The target was a TfoX N-terminal domain-containing protein from Rhodobacterales.

Target sequence: MSVSDDEIAHVYEVFDAIGGLSHRKMMGGASFYCEGQIFAILSSDGRIFLKAKGPFAESLAAEGSTKFEMEGGRGMHYWTLPDAALDDPDLAADWGRRALAAL

Starting nanobody, numbered sequentially along the chain: QVQLVETGGGLVQPGGSLRLSCTASGFTFSEYLMNWVRQAPGKGLEWLSLITATGSSTLYADSVKGRFTISRDNAKNTLYLQMNSLQPDDTAVYFCARNSRFLRGGRRYSISHWGQGTQVTVSS

Backbone model:
Amino acid sequence: MSVSDDEIAHVYEVFDAIGGLSHRKMMGGASFYCEGQIFAILSSDGRIFLKAKGPFAESLAAEGSTKFEMEGGRGMHYWTLPDAALDDPDLAADWGRRALAAL
Amino acid sequence: QVQLVETGGGLVQPGGSLRLSCTASGFTFSEYLMNWVRQAPGKGLEWLSLITATGSSTLYADSVKGRFTISRDNAKNTLYLQMNSLQPDDTAVYFCARNSRFLRGGRRYSISHWGQGTQVTVSS
């Protein structure tokens, strides 16, 4: 099932404080960019993930984030946005900027 | 009391332009994502465009991309829709619509308030 325009709009709302956002619909979900740099995805089930590996991924895990899992084995370096950020745009922007800085 | 008042509709010839305005009152306009939606005669609602609270991002439906431009002036509590290259199938009532703020628990998208609408008629 593909993501709806409502779900895409929500991601723009969540990361509004970052600025420079764009997206592309892909494979039932969407990828999100800040000034051309990918930093987040919206999965087909409506969850928002940040691009993350190493120490940054550990920081997300400490907040309860879980790693995006694909059937067929290949792990992607994406971890859920912490739930607290979903209704706090300043916190979401902070996490998003950290994702961008850790690339 | 939340109020959204659309103005700027009217009769225009094909290929013409109109600029719609929506004046907001009764809430902190700069904190809300805003939308334009239309309803053509005998049709359902069609979402057209949104702009985030800060104005940093805009999105458009494919049917209007390249022809319509959403903008906002948070100092004037006003949302705008510039409509260019209008065609007869753009004939509709156009509504300004306010989205909810973020809500704890993952609300993804919610239009909470609507204006009364302004009629746009594209006809020769």
């Amino acid at each position: 099932m593909s993501v709806s325009d409502d779900e895409i709009a929500h991601v723009y709302e969540v990361f509004d404080a970052i600025g420079g956002l764009s997206h592309r619909k892909m494979m039932g979900g969407a990828s999100f960019y800040c000034e051309g740099q990918i930093f987040a995805i919206l999965s087909s089930d409506g969850r928002i993930f940040l691009k993350a590996k190493g120490p940054f991924a550990e920081s997300l895990a400490a907040e309860g984030s879980t790693k995006f899992e694909m059937e067929g084995g290949r792990g992607m370096h994406y971890w859920t946005l912490p739930d607290a950020a979903l209704d706090d745009p300043d916190l979401a922007a902070d996490w998003g900027r950290r994702a961008l800085a850790a690339l | 009391q939340v109020q959204l008042v659309e103005t700027g509709g009217g009769l225009v010839q094909p290929g013409g332009s109109l600029r719609l305005s929506c004046t907001a009152s009764g809430f902190t306009f700069s904190e809300y994502l805003m939308n334009w939606v239309r309803q053509a005669p005998g049709k359902g609602l069609e979402w057209l465009s949104l702009i985030t609270a800060t104005g940093s991002s805009t999105l458009y439906a494919d049917s209007v991309k390249g022809r319509f431009t959403i903008s906002r002036d948070n100092a004037k509590n006003t949302l705008y829709l510039q409509m260019n290259s209008l065609q007869p199938d753009d004939t509709a009532v156009y509504f300004c619509a306010r989205n909810s703020r973020f809500l704890r628990g993952g609300r993804r998208y919610s239009i909470s308030h609507w204006g009364q609408g302004t009629q746009v008629t594209v006809s020769s």

All structures and binding effects described here were computed, and none was measured.

## Round 1: position 109

The mutation was Y to I at position 109 in the binder's CDR3, where tyrosine lay against the target's helical residues D6 and A9. The variant ranked lower than the starting design, which remained the incumbent. It could not be placed reliably on the target. A branched side chain with no polar group may have suited this acidic helix poorly.

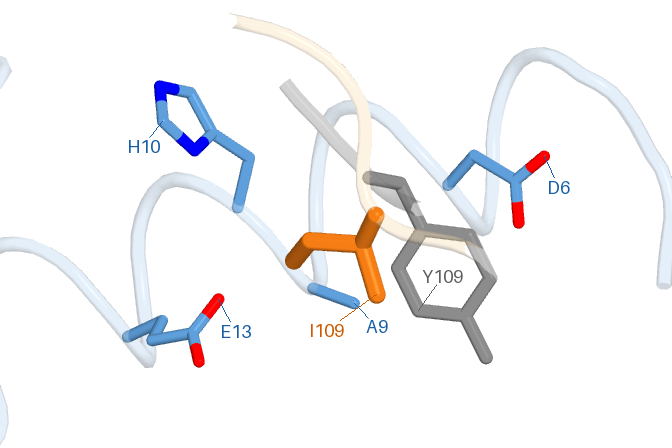
Y to I at position 109 near target D6, A9, H10 and E13, with the old side chain gray, the new one orange and target residues blue. Dashes in these pictures mark polar contacts in a single prediction; the discussion ignores those that don't recur across predictions.

## Round 2: positions 54 and 102

T to H at position 54 in CDR2 came with F to M at position 102 in CDR3. The threonine had hydrogen-bonded to target D16 through backbone and side chain, and the phenylalanine had rested on target H10 and E13. Together they were predicted to weaken binding and were dropped. The modelled complex was uncertain, and neither mutation could be blamed individually.

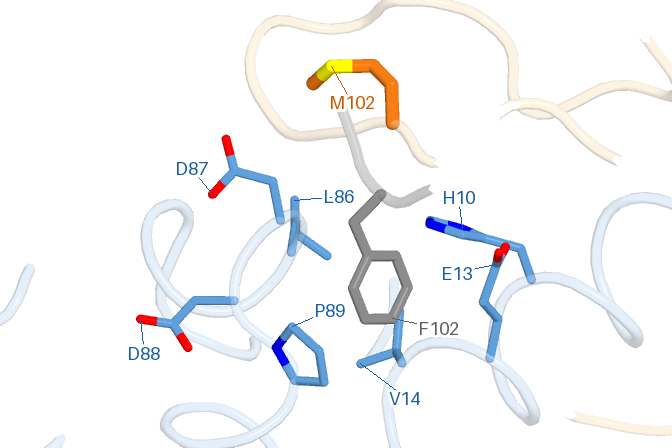
F to M at position 102, overlaid on the earlier pose, near target H10, E13, L86 and D87.

## Round 3: position 108

R to Y at position 108 replaced a CDR3 arginine that only grazed target D6. Predicted affinity was lower than the incumbent's. No dependable binding geometry emerged, though losing a positive charge near an acidic surface may have mattered.

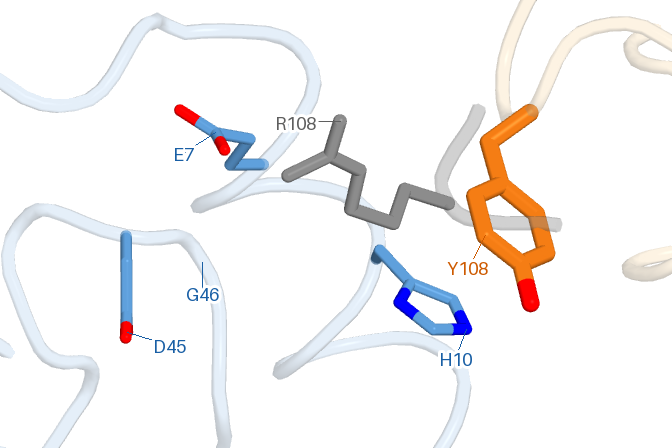
R to Y at position 108, overlaid on the earlier pose, near target E7, H10, D45 and G46.

## Round 4: position 105

G to I at position 105 added a side chain where CDR3 just brushed target D87. It ranked lower than the incumbent. Its contacts could not be established, but the loop may have needed glycine's flexibility or small size.

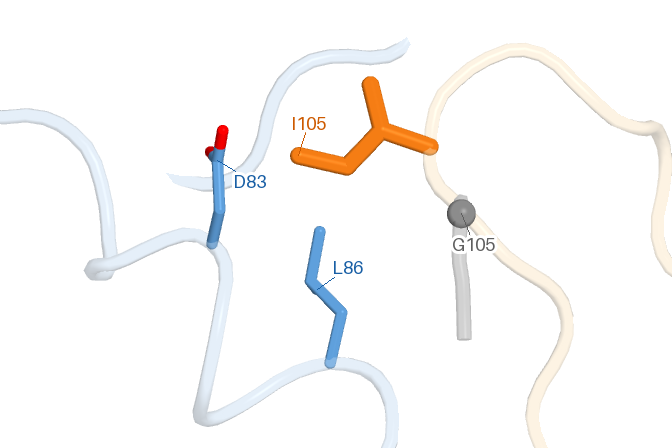
G to I at position 105, with target D83 and L86.

## Round 5: positions 59 and 102

L to N at position 59 in CDR2 was paired with F to K at position 102. The leucine had leaned on target Y12, and the phenylalanine on target H10 and E13. The pair was predicted to weaken binding, so the starting design stayed. No trustworthy complex was obtained. Lost hydrophobic packing at either position was a plausible cause.

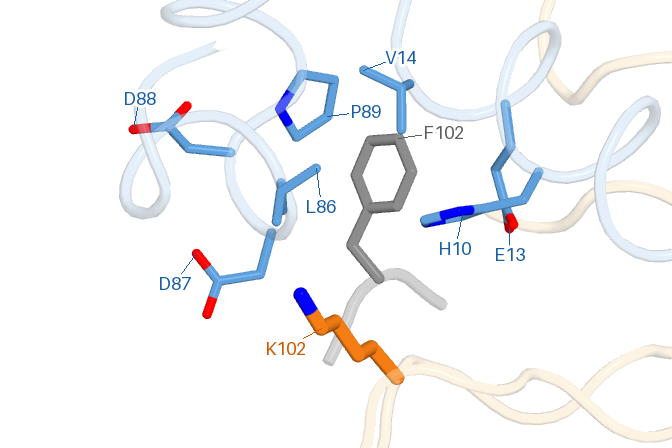
F to K at position 102, overlaid on the earlier pose, near target H10, E13, L86 and D87.

## Round 6: positions 56 and 100

This round combined S to R at position 56 in CDR2 with S to D at position 100 in CDR3. Binder S56 had hydrogen-bonded to the backbone and side chain of target D16, while S100 had no lasting contact. The variant ranked higher and became the incumbent.

Binder R56 lay against the target's loop residue G19, and D100 still made no persistent contact. Binder L33 replaced L50 against target A9, and binder R104 gained a hydrogen bond to the backbone of target D83. Either mutation could have supplied the benefit.

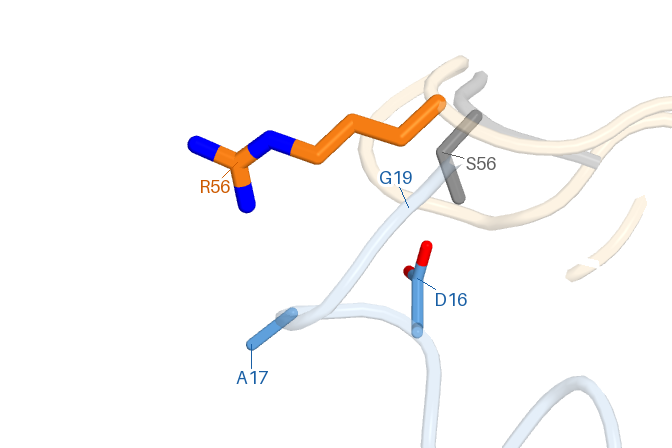
S to R at position 56, with target D16, A17 and G19.

## Round 7: position 54

T to Q at position 54 changed, by itself, the threonine that packed against and hydrogen-bonded to target D16. Predicted affinity was far lower, and threonine stayed. The variant had no well-defined placement. Glutamine was probably too long to reproduce the close bond made by threonine's hydroxyl.

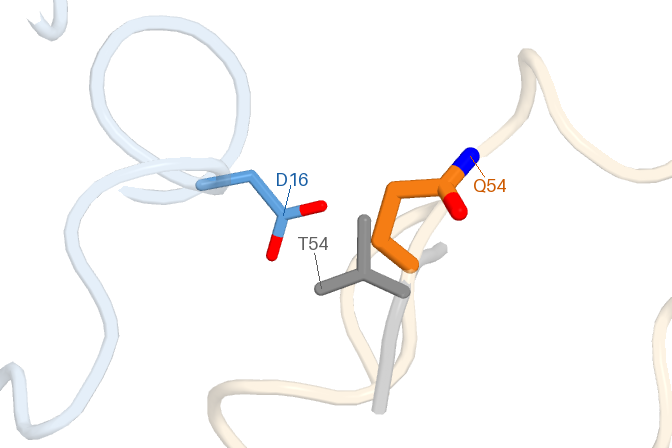
T to Q at position 54, with target D16.

## Round 8: position 109

Y to S at position 109 removed a ring that, in the incumbent, covered target D6, A9 and H10. The variant ranked about the same and was not carried forward. Serine hydrogen-bonded to target E13, while binder L33 lost target A9 and binder R104 lost its bond to target D83. The new polar contact, which isoleucine could not have made, may have offset the lost packing.

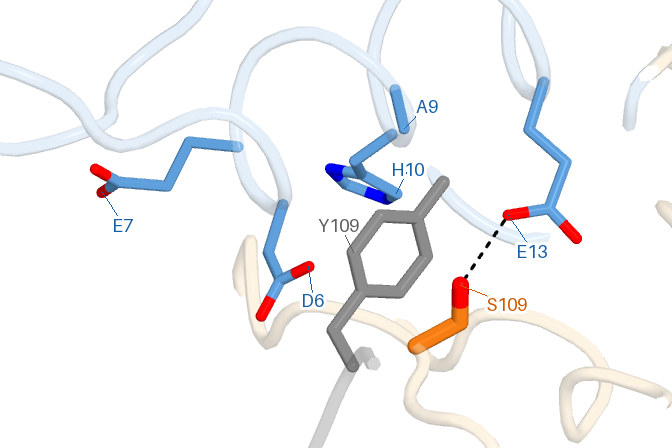
Y to S at position 109, with target D6, A9, H10 and E13.

## Round 9: position 56

R to Y at position 56 exchanged the arginine lying against target G19. This was predicted to strengthen binding, and the variant became the incumbent. Tyrosine covered target A17 as well as G19, although contacts from binder L33, L59 and R104 to target A9, H23 and D83, respectively, were lost. A flat ring probably fitted these small residues better than a flexible, charged chain.

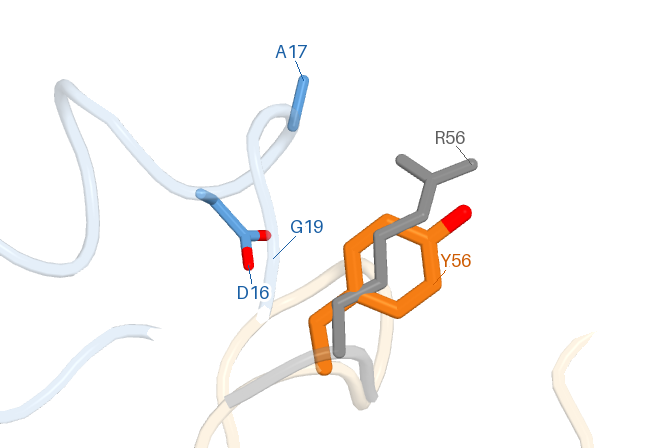
R to Y at position 56, with target D16, A17 and G19.

## Round 10: position 103

L to R at position 103 altered a CDR3 residue in marginal contact with target D87. The variant ranked higher and took over as incumbent. Arginine itself remained peripheral, but binder F102 gained packing against target L86, binder R104 a salt bridge with target D87, and binder Y109 packing against target H10. Positive charge near the acidic target loop may have helped seat CDR3.

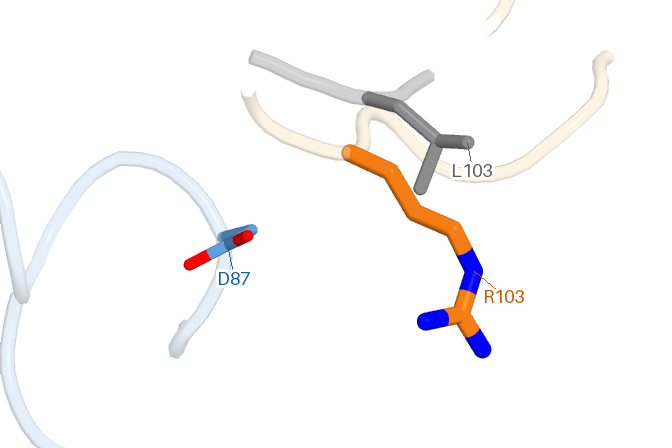
L to R at position 103, with target D87.

## Round 11: position 102

F to L at position 102 replaced a residue that touched target H10 and L86 and hydrogen-bonded through its backbone to target E13. Predicted affinity was lower, so phenylalanine was retained. Leucine instead met target E13, V14, D87 and P89, and binder R104 lost its packing against target D83, L86 and D87. The aromatic ring may have held the loop in a shape that supported R104.

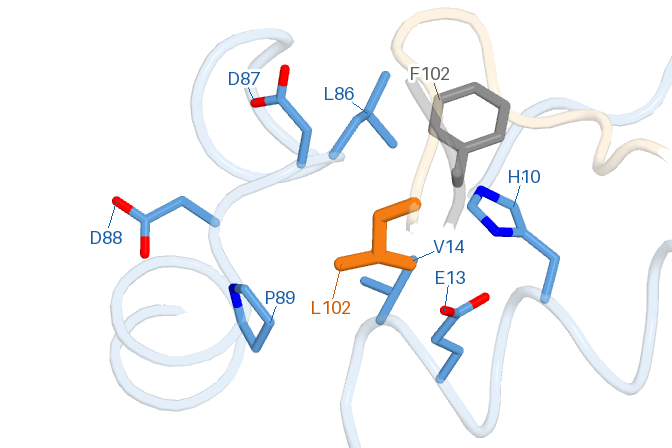
F to L at position 102, with target H10, E13, V14, L86, D87 and P89.

## Round 12: position 52

T to E at position 52 changed a CDR2 threonine that sat against target Y12 and D16 and hydrogen-bonded to the latter. It ranked far lower than the incumbent. The complex could not be modelled with confidence, but a longer, negative side chain beside target D16 probably brought repulsion and crowding.

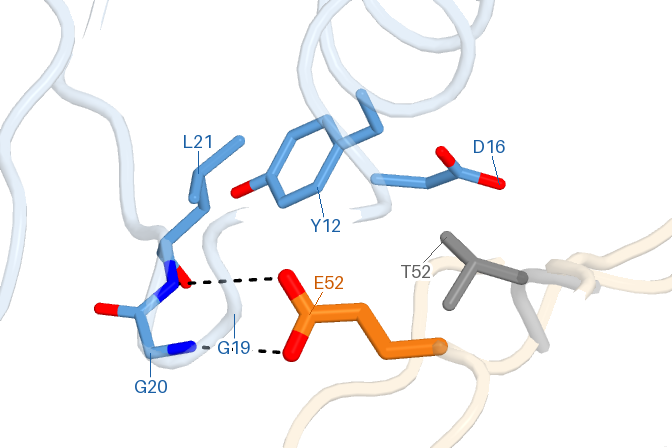
T to E at position 52, with target Y12, D16, G19 and L21.

## Round 13: position 100

D to R at position 100 reversed the charge of a residue that only skimmed target E13. The mutation was predicted to weaken binding and was not kept. Arginine made similarly faint contact, and binder F102 lost its backbone hydrogen bond to target E13. Simple charge attraction would have favored arginine, so an effect on loop shape seemed more likely.

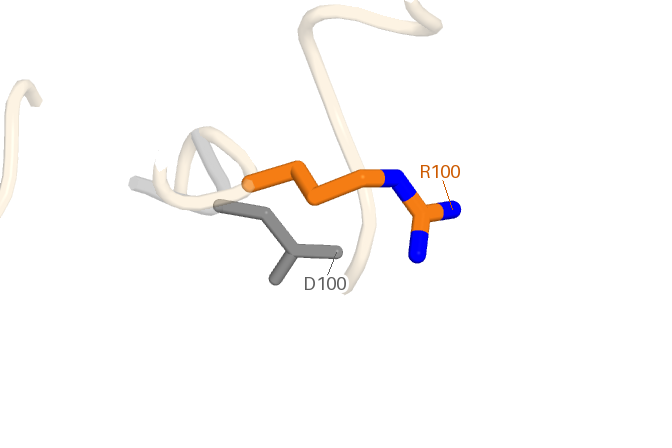
D to R at position 100, with no target residue near enough to be drawn.

## Round 14: position 102

F to N at position 102 put a small amide in place of the ring lying against target H10 and L86. The variant ranked lower, leaving the incumbent unchanged. Asparagine scarcely reached target H10. Binder L33 and Y109 lost packing against target E13 and H10, respectively, and binder R104 lost its backbone hydrogen bond to target D87. As with leucine, removing the ring appeared to unsettle neighboring contacts.

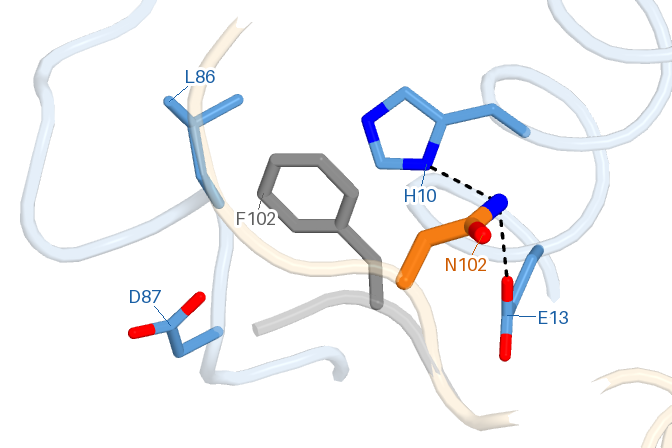
F to N at position 102, with target H10, E13, L86 and D87.

## Round 15: position 99

N to Y at position 99 enlarged a CDR3 residue that had no consistent contact with the target. Predicted affinity was higher, and this variant became the incumbent. Tyrosine hydrogen-bonded to target D6 and packed against D6 and A9. It apparently spanned a gap that asparagine could not, bringing both a ring and a hydroxyl to the helix.

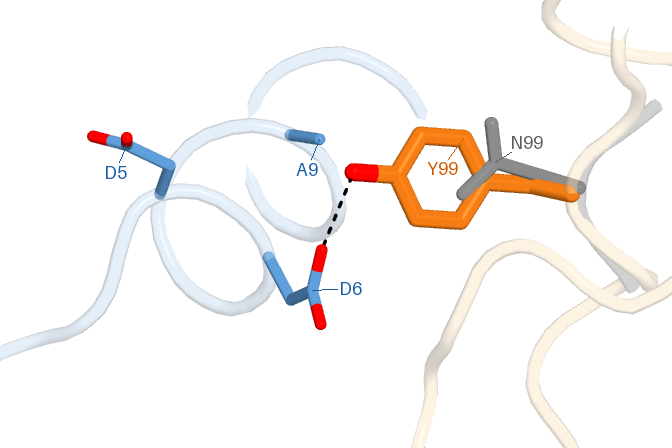
N to Y at position 99, with target D5, D6 and A9.

## Round 16: position 109

Y to H at position 109 replaced a tyrosine that by then lay across target A9, H10 and E13 and hydrogen-bonded to E13. It ranked lower, and tyrosine stayed. Histidine kept the hydrogen bond but packed only against target H10. Reduced coverage may have been the cost. Serine had been tolerated in an earlier incumbent, but there the bond to target E13 was a new contact that could compensate.

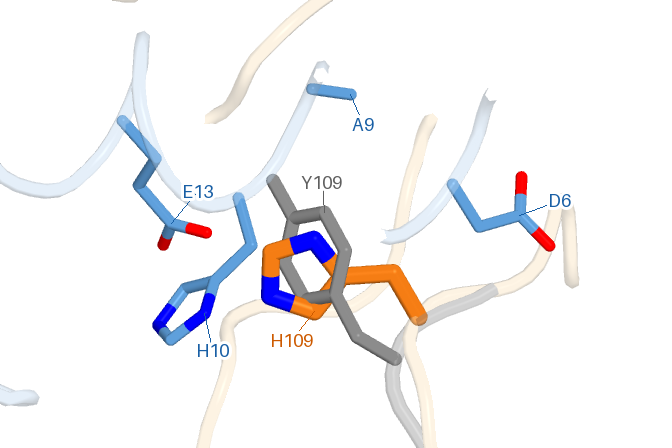
Y to H at position 109, with target D6, A9, H10 and E13.

## Round 17: position 101

R to P at position 101 changed a CDR3 residue with only glancing contacts to target E13 and P89. It was predicted to weaken binding greatly and was discarded. Proline still grazed target E13, but binder Y99 lost its packing against target D6 and A9, and binder L33 against target E13. Proline's constrained backbone probably distorted the loop, and the lost charge may have contributed.

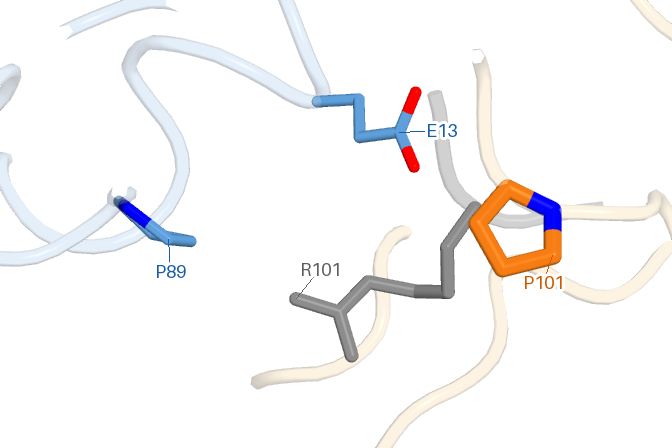
R to P at position 101, with target E13 and P89.

## Round 18: position 50

L to I at position 50 moved the branch point of a CDR2 side chain that lightly touched target A9. The variant ranked far lower than the incumbent. It gave no reliable complex, and leucine's slight contact did not explain so large an effect.

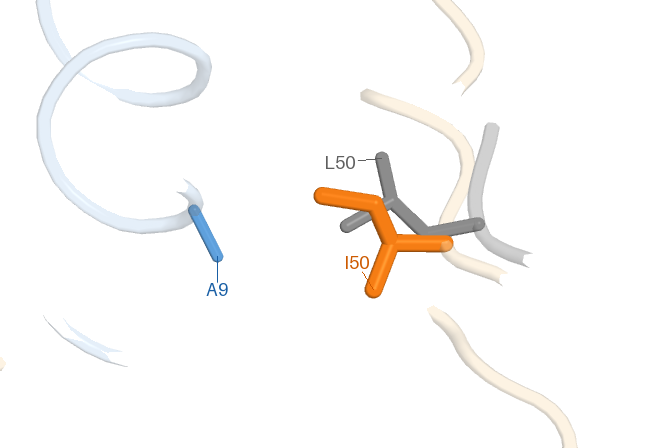
L to I at position 50, with target A9.

## The resulting design

The incumbent from round 15 was the best overall and ranked far higher than the start. It carried S to Y at position 56, N to Y at position 99, S to D at position 100 and L to R at position 103, and its interface was predicted with confidence.

Final sequence: QVQLVETGGGLVQPGGSLRLSCTASGFTFSEYLMNWVRQAPGKGLEWLSLITATGYSTLYADSVKGRFTISRDNAKNTLYLQMNSLQPDDTAVYFCARYDRFRRGGRRYSISHWGQGTQVTVSS

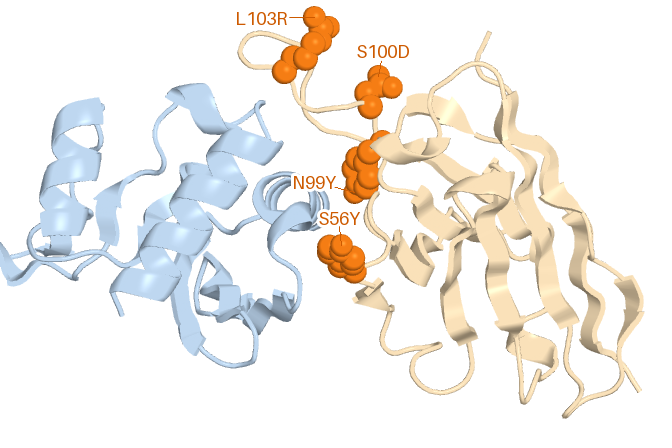
The whole final complex, with the target pale blue, the binder pale orange and side chains that differ from the start as orange spheres.

In CDR2, the predictions favored short hydroxyl side chains, T52 and T54, which held target D16 together with the backbone of binder A53 and T54. They also favored an aromatic ring at binder position 56 over target A17 and G19. Binder S57 and L59 covered target Y12, while L33 in CDR1 met target A9 and E13.

In CDR3, they favored tyrosines at 99 and 109, combining packing along the target helix with hydrogen bonds to its D6 and E13. Binder F102 bridged that helix and target L86 and D87, while binder R104 engaged target D83 through D87 with packing, hydrogen bonds and a salt bridge. Arginine was preferred to leucine at 103.

The predictions argued most strongly against glutamate at 52, glutamine at 54, proline at 101 and isoleucine at 50. They also disfavored losing the ring at 102, isoleucine or histidine at 109, arginine at 100, isoleucine at 105 and tyrosine at 108. Several of these binder positions hardly met the target, so sparse contact was a poor guide to what could safely be changed.